Q: The target is the Link domain of human brevican core protein: VVFLYREGSARYAFSFSGAQEACARIGAHIATPEQLYAAYLGGYEQCDAGWLSDQTVRYPIQTPREACYGDMDGFPGVRNYGVVDPDDLYDVYCYA

The starting antibody Fv, numbered sequentially along each chain, is: VH: EVQLVESGGGLVKPGGSLRLSCAASGFTFGLDTTHWVRQTPEKRLEWVATIGQIEGRTYFPDSVKGRFTISRDNAKNSLYLQMNSLRAEDTAVYYCARDQTYNDDGVFVLEWVWGQGTTVTVSS VL: DIVMTQTPLSLSVTPGQPASISCKSSQRLLESNGDNDLNWYLQKPGQSPQLLIYYASNRASGVPDRFSGSGSGTDFTLKISRVEAEDVGVYYCMQDLKFPYTFGGGTKVEIK

Predicted complex (target, then binder):
Amino acid sequence: VVFLYREGSARYAFSFSGAQEACARIGAHIATPEQLYAAYLGGYEQCDAGWLSDQTVRYPIQTPREACYGDMDGFPGVRNYGVVDPDDLYDVYCYA
Amino acid sequence: EVQLVESGGGLVKPGGSLRLSCAASGFTFGLDTTHWVRQTPEKRLEWVATIGQIEGRTYFPDSVKGRFTISRDNAKNSLYLQMNSLRAEDTAVYYCARDQTYNDDGVFVLEWVWGQGTTVTVSS
Amino acid sequence: DIVMTQTPLSLSVTPGQPASISCKSSQRLLESNGDNDLNWYLQKPGQSPQLLIYYASNRASGVPDRFSGSGSGTDFTLKISRVEAEDVGVYYCMQDLKFPYTFGGGTKVEIK
Repeated sequence: VVFLYREGSARYAFSFSGAQEACARIGAHIATPEQLYAAYLGGYEQCDAGWLSDQTVRYPIQTPREACYGDMDGFPGVRNYGVVDPDDLYDVYCYA
Repeated sequence: EVQLVESGGGLVKPGGSLRLSCAASGFTFGLDTTHWVRQTPEKRLEWVATIGQIEGRTYFPDSVKGRFTISRDNAKNSLYLQMNSLRAEDTAVYYCARDQTYNDDGVFVLEWVWGQGTTVTVSS
Repeated sequence: DIVMTQTPLSLSVTPGQPASISCKSSQRLLESNGDNDLNWYLQKPGQSPQLLIYYASNRASGVPDRFSGSGSGTDFTLKISRVEAEDVGVYYCMQDLKFPYTFGGGTKVEIK
């Protein structure tokens, strides 16, 4: 199961290495892009940019809306910011 | 049972320093985001510090930035607030809080748990 | 900084009657994911604050269903459908959308 994880109440507070350790600490693994896409196909929706195992930042949208358009012009799909600086701060998608 | 117990409060003169401690049982601080929040004599609540889970990033409001530091010691399962250059307006009851906010199947659940508080009085 | 303004400053309520507390924020508290990052706490006499409502409308564990939260954006309300003696204390709203986290000034609820 894929789920979003945050550093407590804070948003966008993990570096890439911090995100990997955060998932591990709770008994999960940082999600792969394939795992997130499978969750998206199963209906998973989360308007929150999160790290994946390939050092990309993505988020799955079922219901497009202005705050969550990302790179997809109002279509549903998994938004992809590409490979980003590992010291930039985001949330994380974990897989258990 | 999860419990948080603050200690180290007392009377201190302006310009002085004080170190507060928060001891936890029933969980390990190093695995959770934790905060310090103070309550003034006028009963106003003010957030004063946060330390993050993994990389231990710290955050402070401008009113205490540069004067207060937050740290934790996972071996002693304790959280600390070092307060330097104290001012009369720092007089308050200081609470520590555990922040275990998490996502449960697409729904965020917030679970801050607060300690009992320790009183700091800054007076001539 | 996000300023949180609570009204009224105090309420004196006959047992069994409803109560309503307003909290207004100087900035929108709505996340892109649809959550409003507004929380309500109760501090009973001699106790530390305890969480009542999170994300504007969700009751914390163990909180009776006579407490309800509503609102979105900048305007939020806590309602107590029937005030009981154990509900006495000071109520605070709090935003945790962004640092610095800020609290409302409090609303004292008393029984007549």

A: All structures and effects on binding here are computed, so they are plausible estimates rather than measurements.

Q: Consider light-chain glutamate 31 to aspartate and aspartate 37 to glutamate. Do they raise, lower, or preserve binding?

A: They lower predicted binding sharply. Light-chain Glu31 forms salt bridges with target Arg6 and Arg11, but the shorter aspartate reaches only Arg11. Position 37 switches from Arg11 to Arg6. The charges are unchanged, so their placement probably matters. The start remains the current lead.

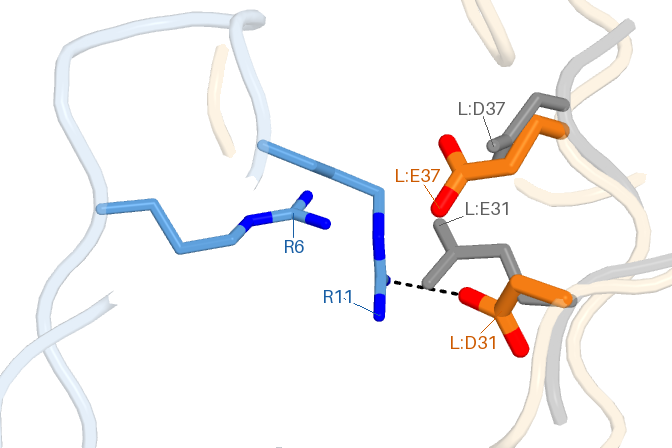
Light-chain glutamate 31 to aspartate and aspartate 37 to glutamate, with old side chains gray, new ones orange, and target Arg6 and Arg11 blue. In every panel, a dashed line is a polar contact in that particular model; the text follows the consensus of the predictions, so the two can differ.

Q: What's heavy-chain aspartate 104 to tyrosine, with light-chain glutamate 31 to aspartate and aspartate 96 to threonine, likely to do to binding?

A: Likely diminish it. Light-chain Asp31 again misses target Arg6, and Thr96 touches target Ser9 without the old hydrogen bonds to Ser9 and Arg11. Heavy-chain position 104 makes no lasting contact either way, so the light-chain edits are likelier causes.

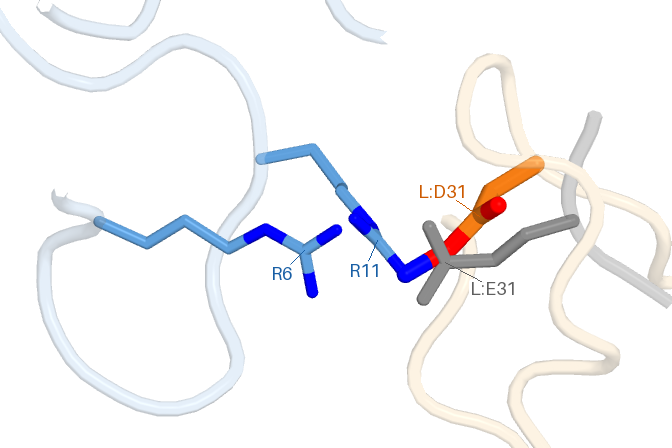
Light-chain glutamate 31 to aspartate, with target Arg6 and Arg11.

Q: Tell me whether light-chain serine 32 to methionine and aspartate 37 to glutamate leave binding better or worse than the current lead's.

A: Worse, by prediction. Methionine lies against target Arg11, Cys47 and Ala67 but gives up serine's hydrogen bond to the Cys47 backbone. Light-chain Glu37 again trades target Arg11 for Arg6. Either edit could be responsible.

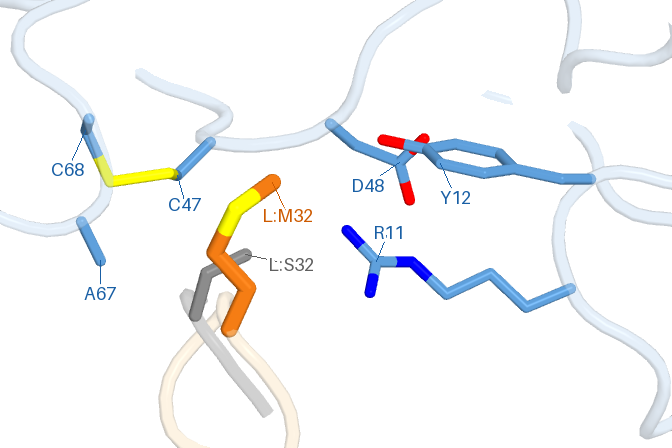
Light-chain serine 32 to methionine, with target Arg11, Cys47 and Ala67.

Q: Say what heavy-chain asparagine 103 to glutamine and phenylalanine 108 to tyrosine do to the interaction.

A: Nothing notable; the modelled interaction holds. Tyrosine keeps an aromatic ring against target Leu4 and Arg6, while glutamine, like asparagine, only grazes the surface around Leu4 and Gln46. Neither edit is kept.

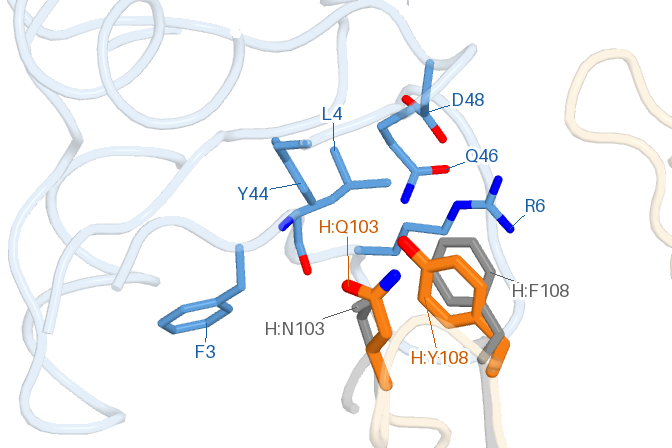
Heavy-chain asparagine 103 to glutamine and phenylalanine 108 to tyrosine, with target Leu4, Arg6 and Gln46.

Q: Does heavy-chain phenylalanine 108 to tryptophan, with light-chain serine 32 to lysine, strengthen binding?

A: No, predicted binding gets weaker. The larger ring adds contacts with target Gln46 and Asp48, while lysine leaves the target's Cys47 backbone for Ala67 and Tyr81. Light-chain Asp37 loses its salt bridge to target Arg11, and the new contacts apparently fail to compensate for the rearrangement.

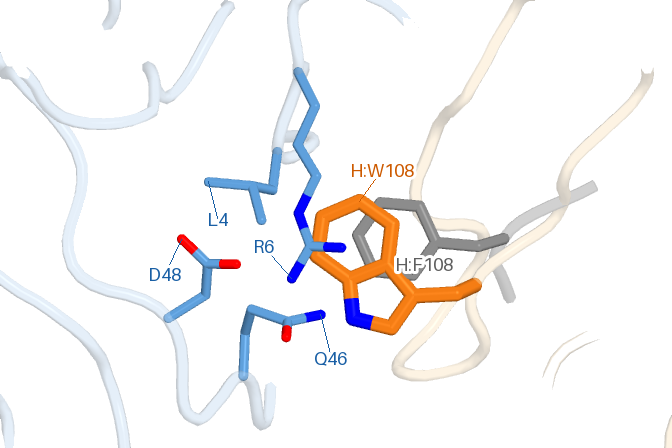
Heavy-chain phenylalanine 108 to tryptophan, with target Leu4, Arg6, Gln46 and Asp48.

Q: Consider heavy-chain glutamate 55 to tyrosine and light-chain asparagine 33 to methionine. Do they raise, lower, or preserve binding?

A: They lower computed binding greatly. The glutamate hydrogen-bonds to target Ser15 and touches Gly18, and the asparagine rests against target Cys47. This candidate cannot be placed reliably on the target, so its contacts offer no explanation.

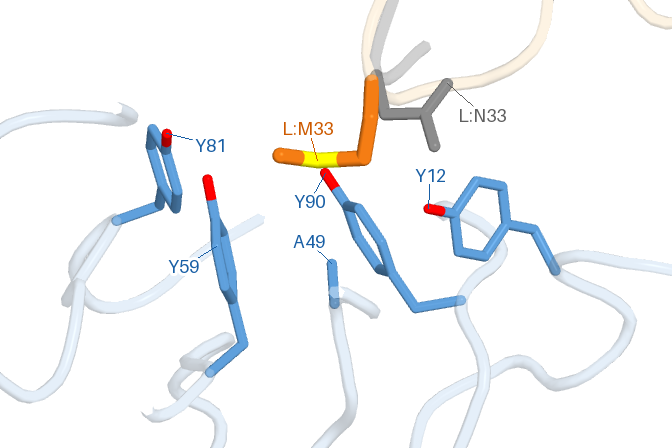
Light-chain asparagine 33 to methionine, with the old binder overlaid on the new pose near target Tyr12, Tyr59 and Tyr81.

Q: What are heavy-chain glutamine 53 to alanine and phenylalanine 108 to tryptophan likely to do?

A: Probably diminish binding, though this prediction is uncertain. Alanine keeps the backbone hydrogen bond to target Glu7 but loses glutamine's bond to Tyr5. Tryptophan meets target Phe3 instead of Leu4 and Arg6, perhaps because the bigger ring fits awkwardly.

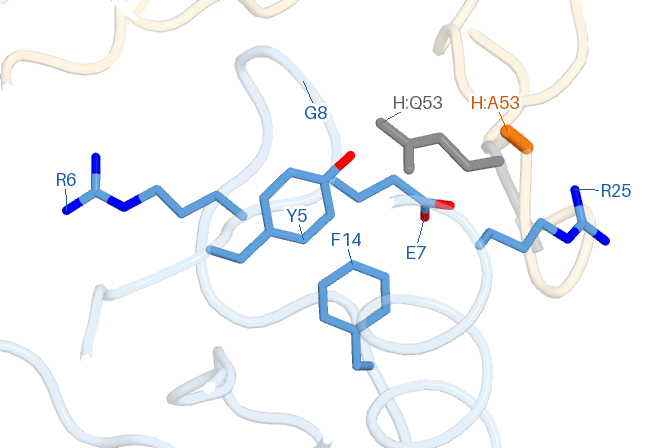
Heavy-chain glutamine 53 to alanine, with target Tyr5 and Glu7.

Q: Tell me whether heavy-chain leucine 31 to asparagine and aspartate 99 to leucine leave binding better or worse.

A: Far worse in the prediction, with no dependable pose. In the current lead, heavy-chain Leu31 leans on target Arg25, and Asp99 hydrogen-bonds to the backbone and side chain of target Ser9. A leucine side chain cannot make those bonds, which plausibly contributes.

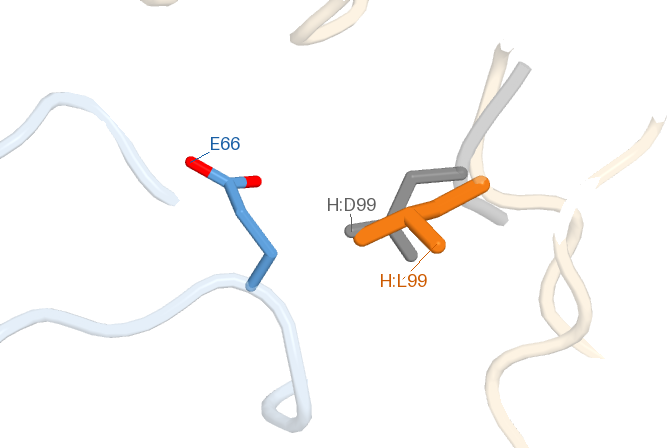
Heavy-chain aspartate 99 to leucine, with the old binder overlaid on the new pose near target Glu66.

Q: Say what heavy-chain leucine 31 to tryptophan and glycine 106 to aspartate, with light-chain asparagine 33 to glutamate, do to the interaction.

A: They loosen the modelled interaction. Tryptophan retains the contact with target Arg25, and aspartate reaches Tyr44 where glycine skimmed Gln46. Light-chain Glu33 stays beside target Cys47 and gains a salt bridge to Arg6, but also approaches Asp48, where repulsion may offset that gain.

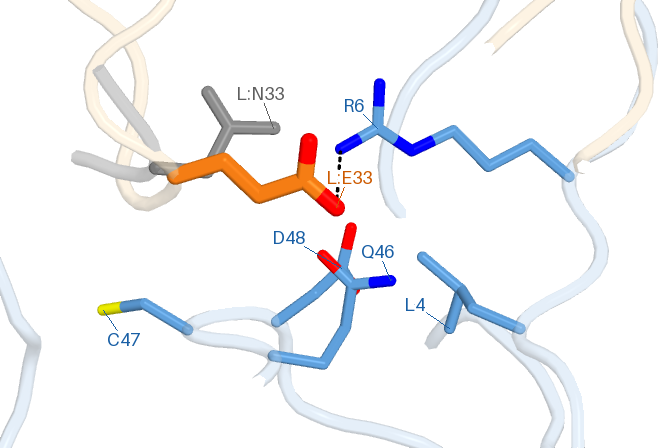
Light-chain asparagine 33 to glutamate, with target Arg6, Cys47 and Asp48.

Q: Does heavy-chain glutamine 53 to alanine, with light-chain aspartate 96 to threonine, strengthen binding?

A: Yes, it strengthens predicted binding, and this candidate becomes the current lead. Heavy-chain Ala53 gives up target Tyr5, but its backbone now bonds to Arg25 as well as Glu7. Neighbouring heavy-chain Ile54 gains target Glu7 and Phe14, suggesting that a small side chain lets the loop settle closer. Light-chain Thr96 loses aspartate's hydrogen bonds yet still touches target Ser9. Both edits also appear in less favored candidates, so context seems to matter.

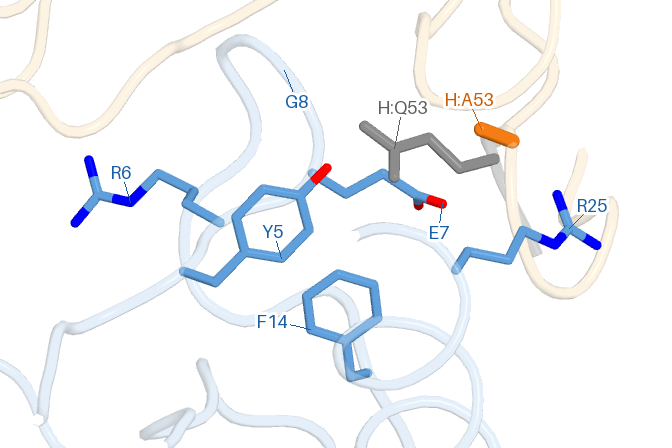
Heavy-chain glutamine 53 to alanine, with target Glu7, Phe14 and Arg25.

Q: Consider heavy-chain isoleucine 54 to valine and aspartate 99 to serine. Do they raise, lower, or preserve binding?

A: They lower expected binding steeply. The smaller valine loses Gly18, Ala22 and Arg25 on the target's helix. Serine keeps the hydrogen bonds to target Ser9 but lacks aspartate's charge and its contact with Gly8. A neutral hydroxyl may hold that loop less firmly.

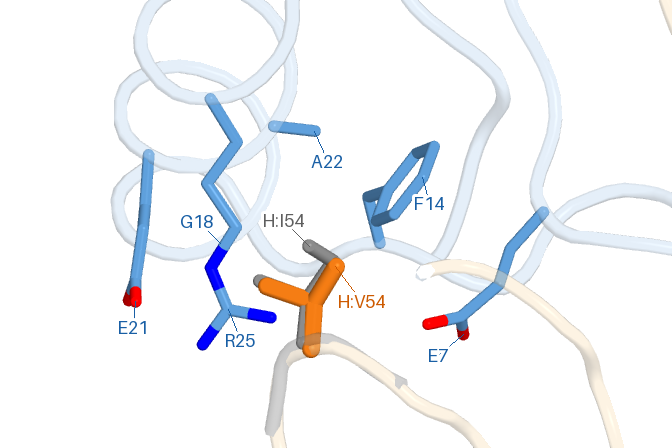
Heavy-chain isoleucine 54 to valine, with target Gly18, Ala22 and Arg25.

Q: What's heavy-chain phenylalanine 108 to tryptophan, with light-chain serine 32 to lysine and asparagine 33 to aspartate, likely to do?

A: Likely diminish binding a great deal. Tryptophan loses target Arg6, and lysine drops serine's hydrogen bond, which in the current lead goes to target Arg11. Light-chain Asp33 gains a salt bridge to Arg11, but puts negative charge beside target Asp48, where asparagine offers a hydrogen bond.

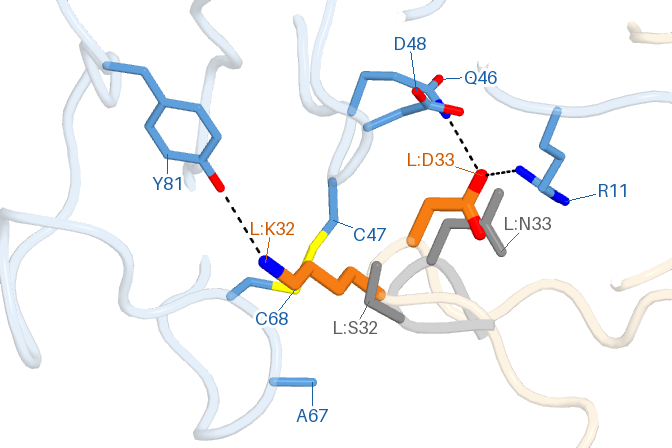
Light-chain serine 32 to lysine and asparagine 33 to aspartate, with target Arg11, Asp48 and Tyr81.

Q: Tell me whether heavy-chain phenylalanine 108 to tyrosine and light-chain tyrosine 101 to phenylalanine leave binding better or worse.

A: Worse, as modelled. Heavy-chain Tyr108 gains a hydrogen bond to the target's Leu4 backbone but comes off Arg6. Light-chain Phe101 sits against target Ser9, which tyrosine only brushes. These contacts do not clearly explain the decline.

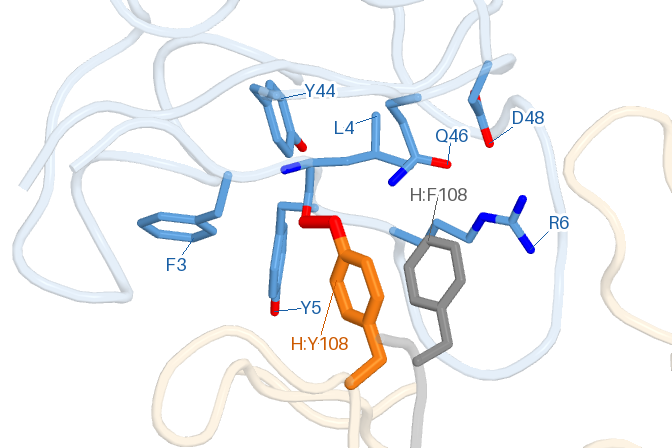
Heavy-chain phenylalanine 108 to tyrosine, with target Leu4 and Arg6.

Q: Say what heavy-chain isoleucine 54 to valine and phenylalanine 108 to tyrosine do to the interaction.

A: They are predicted to loosen it. Valine keeps most of isoleucine's contacts but falls short of target Arg25, and tyrosine again exchanges target Arg6 for the Leu4 backbone. Tyrosine is shared with the previous candidate, which casts suspicion on it in this background.

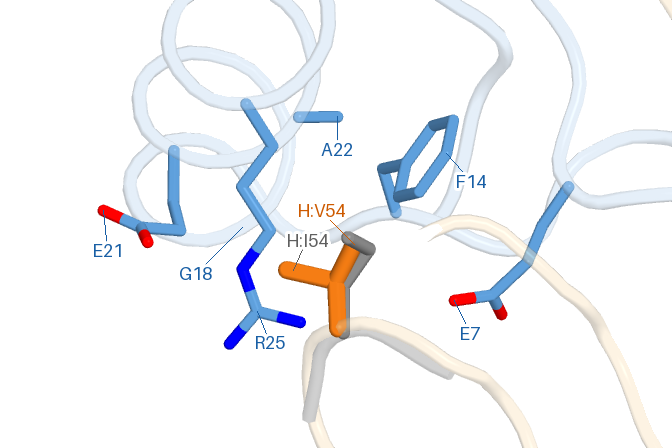
Heavy-chain isoleucine 54 to valine, with target Phe14, Glu21 and Arg25.

Q: Do heavy-chain glycine 30 to aspartate and phenylalanine 108 to glutamine strengthen binding?

A: Yes, computed binding strengthens, and both edits enter the current lead. The contacts leave the reason unclear. Aspartate keeps glycine's backbone bond to target Arg25, and its charge may suit that arginine, though no salt bridge appears. Glutamine loses target Arg6 and scarcely reaches Leu4, while heavy-chain Thr101 picks up contact with Arg6.

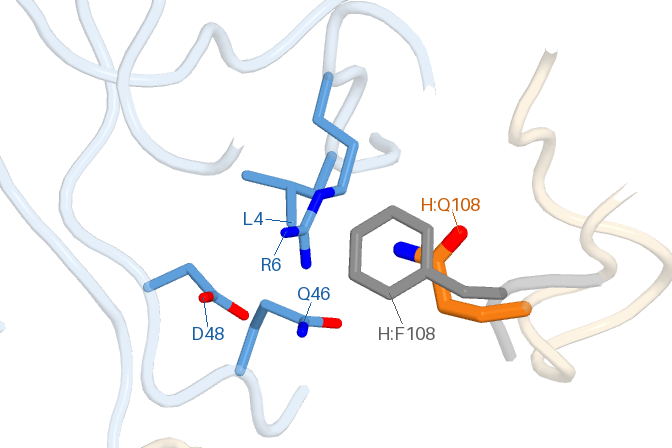
Heavy-chain phenylalanine 108 to glutamine, with target Leu4 and Arg6.

Q: Consider heavy-chain leucine 31 to isoleucine, asparagine 103 to glutamine and glutamine 108 to phenylalanine. Do they raise, lower, or preserve binding?

A: They raise predicted binding, and all are carried forward. Where asparagine only grazes target Leu4, the longer glutamine hydrogen-bonds to its backbone and to target Tyr44 and Gln46. Phenylalanine again covers target Leu4 and Arg6, and isoleucine keeps leucine's contacts with Arg25 and Ile26. Heavy-chain Gln103 makes no such bonds in the earlier candidate with Tyr108, so its contribution may depend on its surroundings.

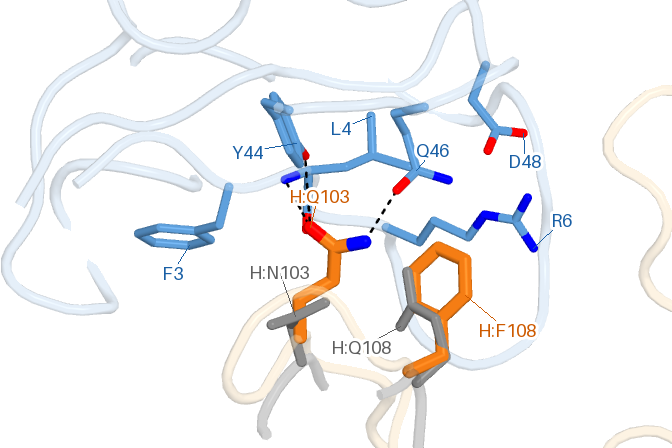
Heavy-chain asparagine 103 to glutamine and glutamine 108 to phenylalanine, with target Leu4, Arg6, Tyr44 and Gln46.

Q: What are heavy-chain aspartate 99 to leucine and light-chain asparagine 33 to serine likely to do?

A: Likely diminish binding severely. Leucine loses aspartate's hold on target Gly8 and Ser9, as expected of a hydrocarbon facing a polar loop. The shorter serine loses the hydrogen bond to target Asp48 and only skims Cys47.

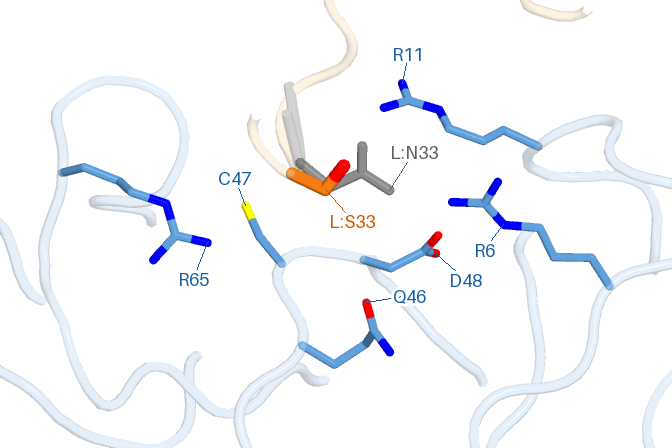
Light-chain asparagine 33 to serine, with target Cys47 and Asp48.

Q: Does heavy-chain isoleucine 54 to valine, with light-chain serine 32 to proline, strengthen binding?

A: No, predicted binding stays about the same, and the current lead stands. Valine again misses target Arg25, and proline rests against target Arg11 without serine's hydrogen bond. This tolerance suggests that valine's earlier setbacks owe more to the accompanying edits.

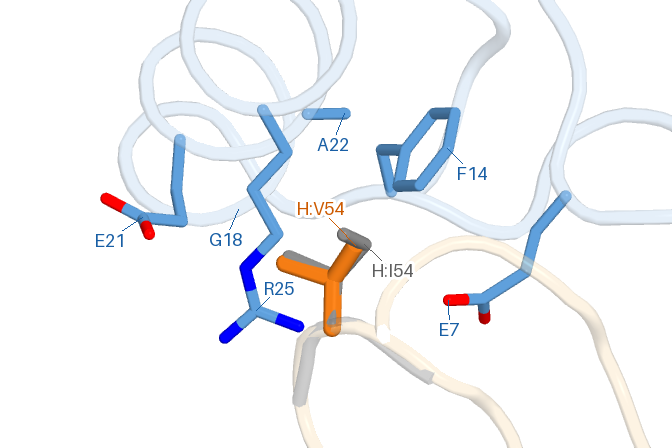
Heavy-chain isoleucine 54 to valine, with target Phe14, Ala22 and Arg25.

Q: Which candidate is best overall?

A: The one carrying heavy-chain Asp30, Ile31, Ala53 and Gln103 with light-chain Thr96. It is predicted to bind far better than the start, with a confidently modelled interface: VH: EVQLVESGGGLVKPGGSLRLSCAASGFTFDIDTTHWVRQTPEKRLEWVATIGAIEGRTYFPDSVKGRFTISRDNAKNSLYLQMNSLRAEDTAVYYCARDQTYQDDGVFVLEWVWGQGTTVTVSS VL: DIVMTQTPLSLSVTPGQPASISCKSSQRLLESNGDNDLNWYLQKPGQSPQLLIYYASNRASGVPDRFSGSGSGTDFTLKISRVEAEDVGVYYCMQTLKFPYTFGGGTKVEIK

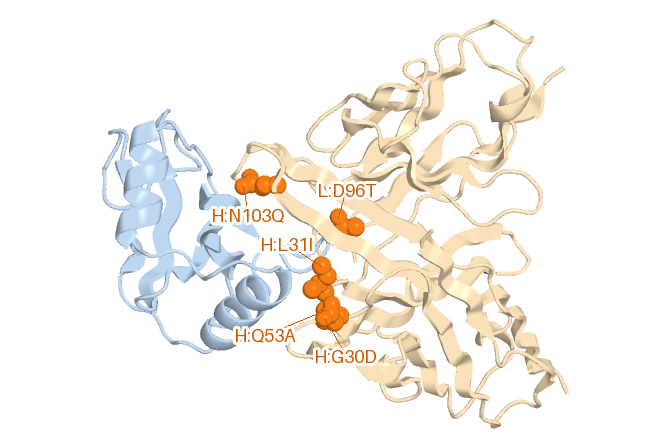
The whole final complex, with the target pale blue, the binder pale orange, and side chains that differ from the start as orange spheres.

Q: What does this target want from a binder?

A: In the heavy chain, the predictions favor aspartate at 99 to hydrogen-bond to target Ser9, and small Ala53 beside a branched hydrophobic residue at 54 against the target's helix. Heavy-chain Asp30 and Ile31 meet target Arg25, and Glu55 bonds to target Ser15. Around target Leu4, they favor a long amide at heavy-chain 103 together with phenylalanine at 108.

In the light chain, they favor glutamate at 31, long enough to span target Arg6 and Arg11, neutral asparagine at 33 beside target Asp48, and threonine at 96 against target Ser9.

They disfavor replacing heavy-chain Asp99, enlarging heavy-chain 108 to tryptophan, shortening light-chain Glu31, lengthening light-chain Asp37, and placing long side chains at light-chain 32 or acids at 33. Every candidate combines edits, so each single-position preference remains an inference.